# Mutating a nanobody against a DUF2750 domain-containing protein

The target is a DUF2750 domain-containing protein from Saccharospirillaceae.

Target sequence: MTNPMTADEQQAIVQLSAEERFEYFLEQAVATGCVWTLRGDDGGVLMSAEGKECMPVWPSEAFAATWAVDDWADCAPFMIDLDAWMQRWLPGMQTDGLSVVVFPDDAEEGLVLRPKELKKAMQETQQG

Starting nanobody, numbered sequentially along the chain: EVQLVESGGGLVQAGGSLRLSCVASGIMMWNGARAWYRQPPGNERDWVATILHESMSQADSVKGRFTVSRDNAKNTLYLQMNSLEPEDTATYYCWDSSQAIWGQGTLVTVSS

A model of the two together, with the target as the first chain:
Amino acid sequence: MTNPMTADEQQAIVQLSAEERFEYFLEQAVATGCVWTLRGDDGGVLMSAEGKECMPVWPSEAFAATWAVDDWADCAPFMIDLDAWMQRWLPGMQTDGLSVVVFPDDAEEGLVLRPKELKKAMQETQQG
Amino acid sequence: EVQLVESGGGLVQAGGSLRLSCVASGIMMWNGARAWYRQPPGNERDWVATILHESMSQADSVKGRFTVSRDNAKNTLYLQMNSLEPEDTATYYCWDSSQAIWGQGTLVTVSS
């Protein structure tokens, strides 16, 4: 049973580069069997990244929760089961022309991937 | 059982060098991130550096002076500290993200 990550412990991860946070996200999503996003009253949260409309994702509830402030104060972390993510969400987002921003930081920096690209990376992580 | 044990701390003169080790047991060697933190006497614990696989990031206060490395075969994390300053005096802790566990720390004292 793992304890929730404290704010102090989160510093070690949030200070990683966008590429490192992407690798961390892949490993955590496969290990825990889920991904996290934010959801408000009107559905999932979208942010602008690299000039694209993106769904943000995080590797844990705690990381997603840090974004439930200011404009998103009424939003909450929302867990998506990995099978659902891979089989329904990513394909649906591809059809809708949405991208994914993985583990963005305060400067809204994070790797932006098309759903097909992210699905491929996650499948490769699942295979080891 | 998962355990982290730091070693290599001690007294060193300003300008000197020291290498810390963190040996892990019971943790999968390539999973997650590992990090060094430090707690100066009477102060809050501060992040120092993180390594994820072959990549690392470090605090601005230690850039160019400290280097983090990992020997996965020995399940050991290293912190090479060069050009030490009295401000680097602290208890240094190892942390593992996969189990969210801490070592017990090793004291580094840098004298003027």

All structures and effects on binding described here are computed, and none has been tested by experiment.

## S57H + S97D

In the starting binder, S57 of CDR2 hydrogen-bonds to target E20, while S97 of CDR3 grazes target M5, I13 and Y24. With histidine and aspartate in their places, predicted binding is reduced. The variant has no reliable placement on the target, and neither mutation can be blamed separately. The starting sequence remains the working design.

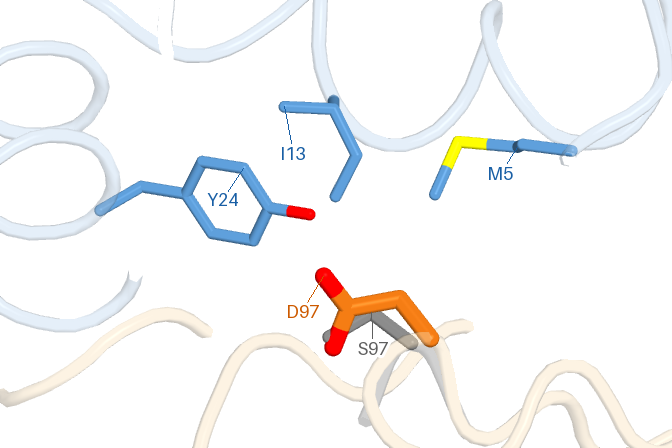
S97D overlaid on the earlier pose, with the old side chain gray, the new one orange, and target M5, I13 and Y24 blue. Dashes in these pictures mark polar contacts in a single prediction; the text follows the consensus of the predictions, so the two can differ.

## W30E + S98D

Two acidic residues replace the binder's W30 (CDR1) and S98 (CDR3), neither of which keeps a steady contact with the target. The modelled interaction gets stronger, and both mutations enter the working design. E30 still makes no lasting contact, and D98 only brushes target T2 and Q28, so the contacts do not explain the gain.

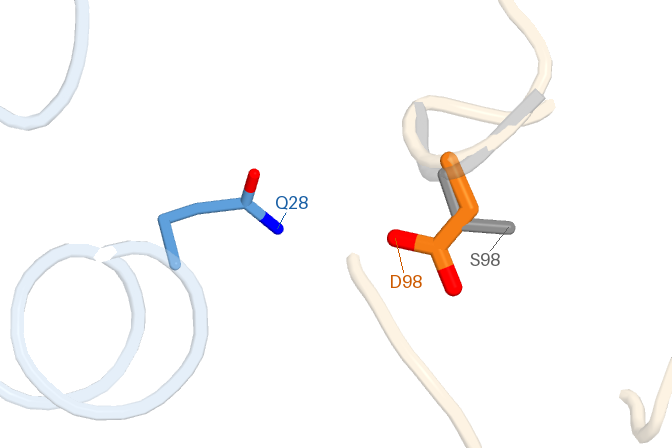
S98D, shown with target Q28.

## S55A

Alanine removes the hydroxyl of binder S55, a CDR2 residue resting against target E20. Computed binding goes down sharply, and the serine stays. No dependable bound structure emerges, but a polar group may be needed beside the glutamate's carboxylate.

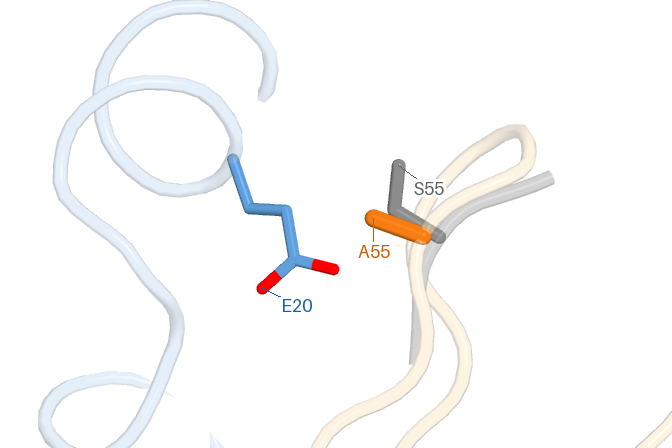
S55A superimposed on the earlier pose, with target E20.

## W95Y

Binder W95, in CDR3, lies against target M5, E9, A12 and I13 and hydrogen-bonds to E9. Exchanging it for tyrosine brings a large predicted loss and leaves the pose uncertain. Tyrosine can also donate a hydrogen bond, but its single ring probably cannot cover the nonpolar patch and reach E9 as the indole does.

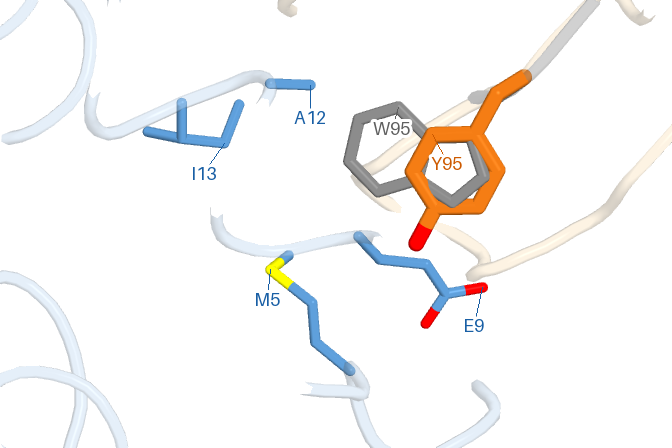
W95Y placed on the earlier pose, among target M5, E9, A12 and I13.

## A35G + S55T

Glycine replaces CDR1 residue A35, in marginal contact with target A12, and threonine replaces binder S55, which leans on target E20. Predicted binding is greatly reduced, with no well-defined complex. Glycine could loosen the nanobody's fold, or threonine's extra methyl could crowd its site; the pair does not distinguish these explanations.

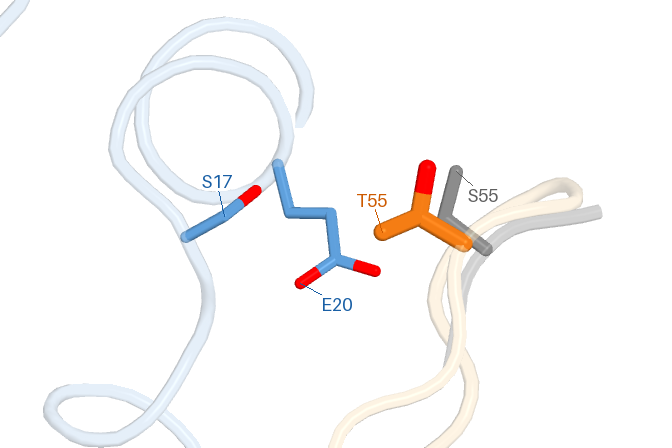
S55T overlaid on the earlier pose, with target S17 and E20.

## T50V

In CDR2, T50 hydrogen-bonds to the backbone of target A12 and contacts both A12 and L16. With valine here, the modelled interaction gets weaker. The new pose is unreliable, but valine has nearly the shape of threonine without its hydroxyl, which points to the missing hydrogen bond as the likely cause.

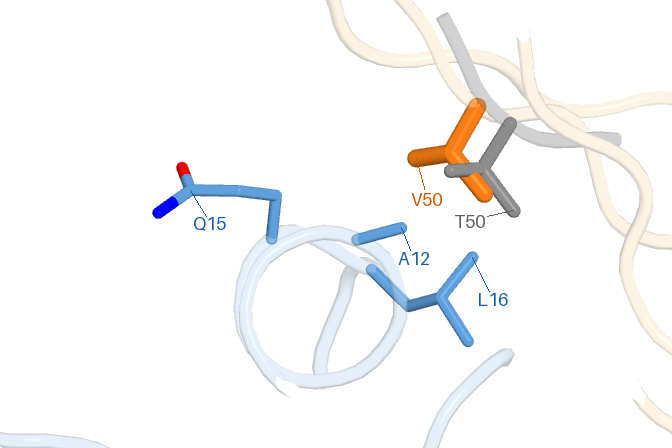
T50V, shown with target A12, Q15 and L16.

## A35I

Binder A35, which only just reaches target A12, is enlarged to isoleucine. The result is a large predicted loss. No trustworthy contacts can be read from the model, although a bulky, branched side chain may simply lack room at this position.

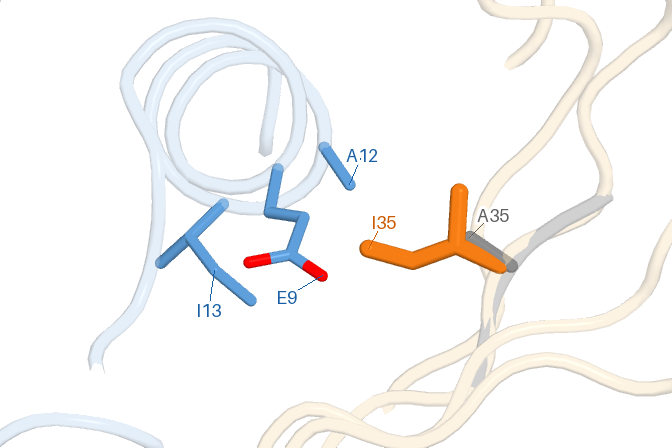
A35I superimposed on the earlier pose, with target E9, A12 and I13.

## S57H + W95Y

Histidine replaces binder S57, which now touches target L16 as well as bonding to E20, and tyrosine replaces binder W95 over target M5, E9, A12 and I13. Computed binding falls steeply, and the pose is unresolved. W95Y alone is similarly costly, so this variant says little about the histidine.

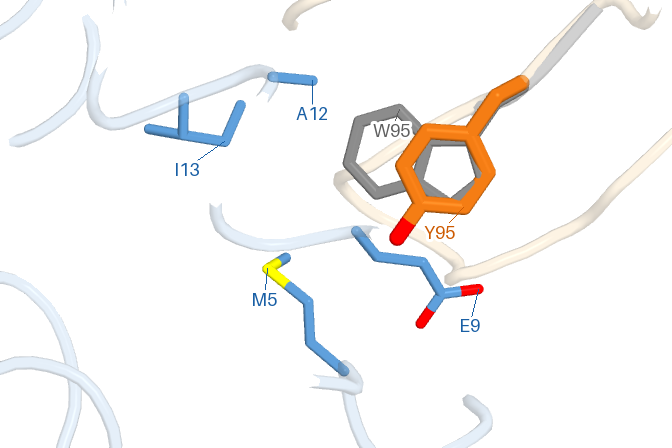
W95Y overlaid on the earlier pose, with target M5, E9, A12 and I13.

## H53R

H53 of CDR2, which rests on target E27 and hydrogen-bonds to it, becomes arginine. The modelled interaction gets much weaker, with no settled binding geometry. Although arginine complements the glutamate's charge, its long, flexible chain may be unable to reproduce the close fit of the imidazole.

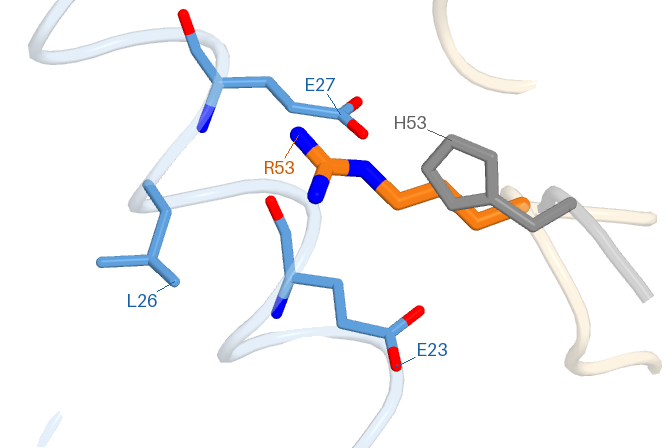
H53R placed on the earlier pose, with target E23, L26 and E27.

## H53Y + W95F

Tyrosine replaces binder H53, the partner of target E27, and phenylalanine replaces binder W95, which bonds to target E9 and covers the adjoining nonpolar patch. Predicted binding is strongly reduced, and the new contacts are uncertain. Phenylalanine has no side-chain donor for E9, and tyrosine may be too long beside E27; either could account for the loss.

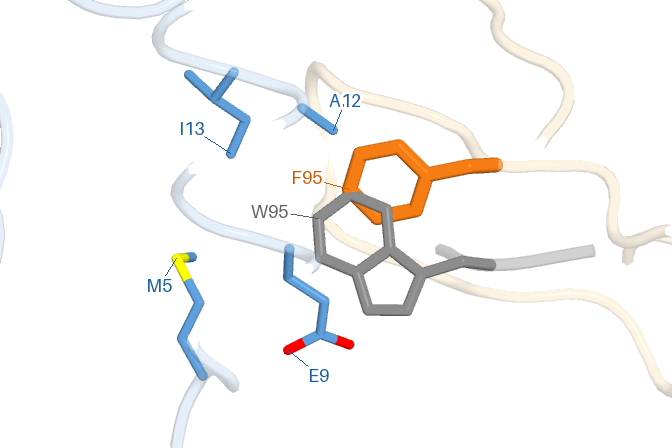
W95F among target M5, E9, A12 and I13.

## S57D + I101L

Binder S57, in contact with target L16 and E20, becomes aspartate, while I101 of CDR3, which skims target N3, becomes leucine. A large predicted loss follows, without a credible pose. Repulsion between the new carboxylate and E20 is a plausible cause, though I101L may contribute.

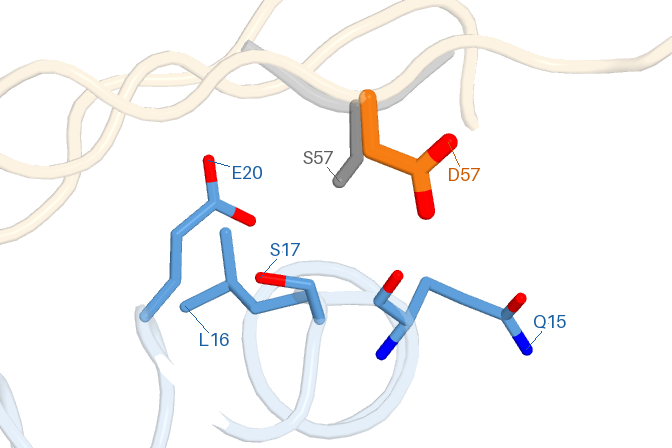
S57D superimposed on the earlier pose, with target Q15, L16, S17 and E20.

## L52I + A100S

L52 of CDR2 sits against target E20, E23 and Y24, and A100 of CDR3 against target N3. When they become isoleucine and serine, computed binding drops substantially. The complex is poorly defined. Branching nearer the backbone might spoil the fit of residue 52 to the target helix, but the serine's effect cannot be separated.

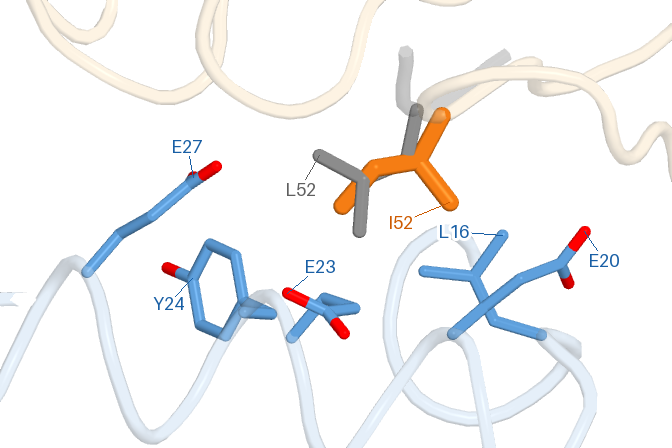
L52I, shown with target L16, E20, E23, Y24 and E27.

## L52N + S57D

Asparagine replaces binder L52 along target E20, E23 and Y24, and aspartate replaces binder S57, a hydrogen-bond partner of E20. The modelled interaction becomes far weaker and has no reliable geometry. Both variants containing S57D fare badly, consistent with charge repulsion, although the loss of leucine's nonpolar surface could matter too.

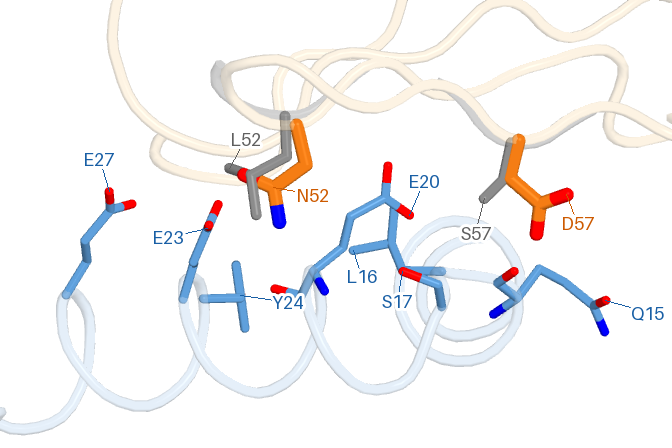
L52N + S57D overlaid on the earlier pose, with target residues including L16, E20, E23 and Y24.

## L52Y

Binder L52, lying along target E20, E23 and Y24, now becomes tyrosine. Predicted binding is improved, and the mutation joins the working design. Y52 keeps those contacts, extends to target L16 and E27, and hydrogen-bonds to E27 and the backbone of E23 and Y24. A broad ring tipped with a hydroxyl seems to suit this partly nonpolar, partly acidic surface.

Neighbouring binder contacts also shift. S55 gains a hydrogen bond to target E20, while S57 and the M56 backbone lose theirs, and T50 no longer rests on target L16.

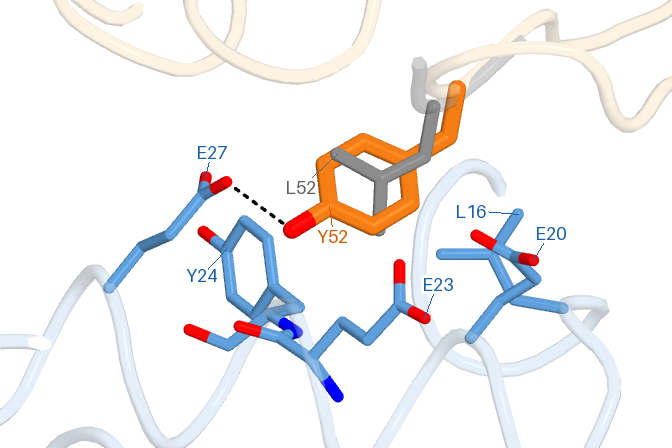
L52Y, shown with target L16, E20, E23, Y24 and E27.

## A33L + S97D

Leucine replaces A33 of CDR1, which lightly touches target I13, and aspartate replaces binder S97, in glancing contact with target M5, I13 and Y24. Computed binding goes up, and both mutations are kept. L33 settles against target I13 and L16, while D97 contacts Y24 and hydrogen-bonds to it. Fuller hydrophobic packing and the new polar bond probably both help, in unknown proportions.

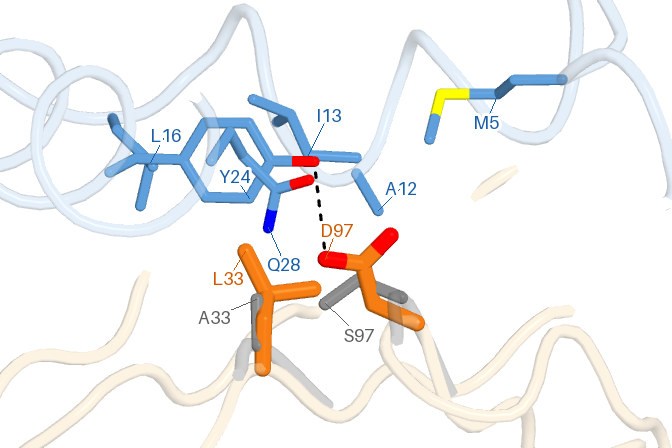
A33L + S97D, with target M5, A12, I13, L16, Y24 and Q28.

## S57H

Binder S57, which by now only grazes target Q15, is changed to histidine on its own. The predicted gain is large, and the working design takes up the mutation. H57 lies against target Q15 and L16 and hydrogen-bonds to both the Q15 backbone and E20.

The same mutation belongs to the unfavorable first variant, so its value appears to depend on context. One possibility is that the shift in CDR2 contacts after L52Y lets the imidazole bridge the target's loop and helix.

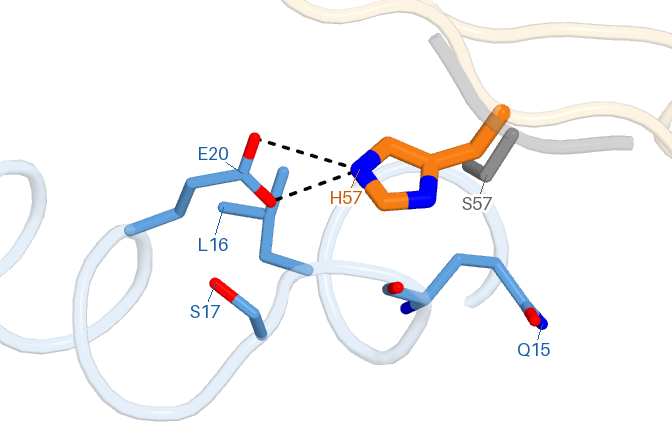
S57H, shown with target Q15, L16, S17 and E20.

## D97G

Glycine removes the side chain of binder D97, which touches and hydrogen-bonds to target Y24. Predicted binding is sharply reduced, so the aspartate stays. G97 makes only faint contact with target M5, Y24 and F63, and binder Y52 loses its contact with target L16. The bond to Y24 is probably valuable, although glycine may also make CDR3 too flexible.

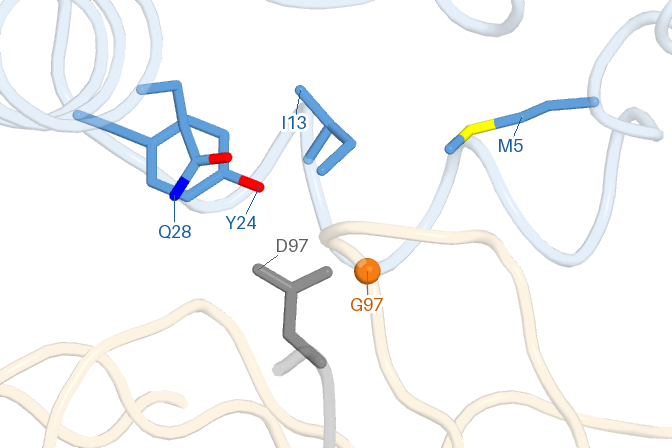
D97G, with target M5, I13, Y24 and Q28.

## L33I + S55N

Binder L33, seated on target I13 and L16, becomes isoleucine, and binder S55, bonded to target E20, becomes asparagine. The modelled interaction weakens greatly. I33 keeps target I13 but trades L16 for Y24, N55 touches E20 and preserves the hydrogen bond, and binder Y52 no longer packs against target E27. Altered packing may be responsible, but these modest changes do not fully explain so large a loss.

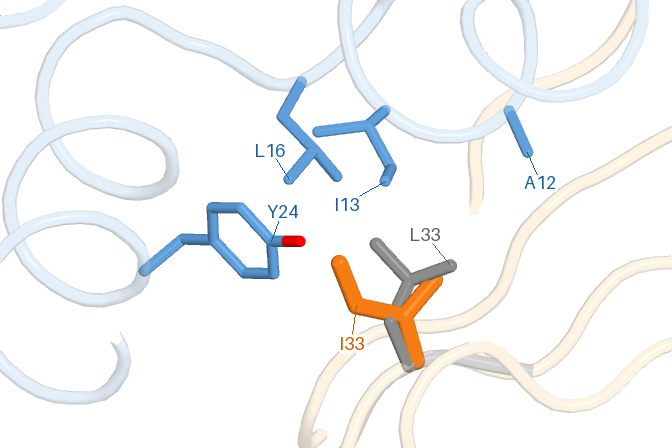
L33I, shown with target A12, I13, L16 and Y24.

## T50I + Y52D

Isoleucine replaces binder T50, bonded to the backbone of target A12, and aspartate replaces binder Y52, which spans target L16, E20, E23, Y24 and E27. Computed binding goes down steeply, and no convincing pose remains. The pair removes a bonding hydroxyl at position 50 and swaps a large ring for a negative charge near three glutamates, either of which could be costly.

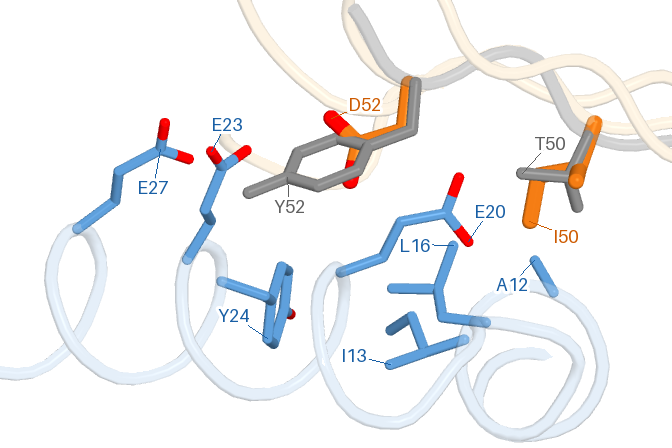
T50I + Y52D overlaid on the earlier pose, with target residues including A12, E20, E23, Y24 and E27.

## The final design and what the predictions favor

The best design is the variant that adds S57H alone, carrying W30E + A33L + L52Y + S57H + S97D + S98D in all. Its predicted binding is far stronger than that of the starting nanobody, and its interface is modelled with confidence.

Final sequence: EVQLVESGGGLVQAGGSLRLSCVASGIMMENGLRAWYRQPPGNERDWVATIYHESMHQADSVKGRFTVSRDNAKNTLYLQMNSLEPEDTATYYCWDDDQAIWGQGTLVTVSS

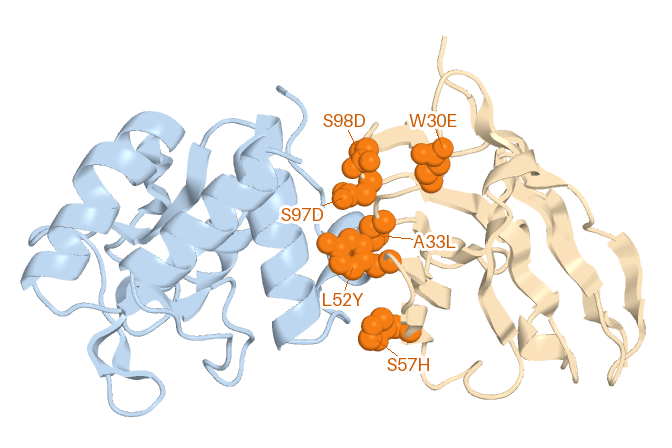
The final complex, with the target pale blue, the binder pale orange and the mutated side chains as orange spheres.

Along the target helix from D8 to I13, the predictions favor aromatic side chains that also donate hydrogen bonds. Binder W95 bonds to target E9 and covers A12 and I13. Framework residues Y37, W47 and W102 add contacts, and R45 forms a salt bridge with target D8, though no variant tests these four. Nearby, the binder does best with threonine's hydroxyl at 50, a small alanine at 35, and leucine at 33 against target I13 and L16.

Along the acidic target helix from E20 to E27, the predictions favor precisely sized hydrogen-bonding residues in CDR2: tyrosine at 52, histidine at 53, serine at 55 and, with the other retained mutations present, histidine at 57. Aspartate suits binder position 97, where it meets target Y24.

The models argue against shrinking binder W95, putting a bulky residue at 35 or arginine at 53, and stripping the polar groups from 50, 55 or 97. Acidic residues at 52 or 57, facing the target's glutamates, also appear unfavorable, although that evidence comes only from paired mutations.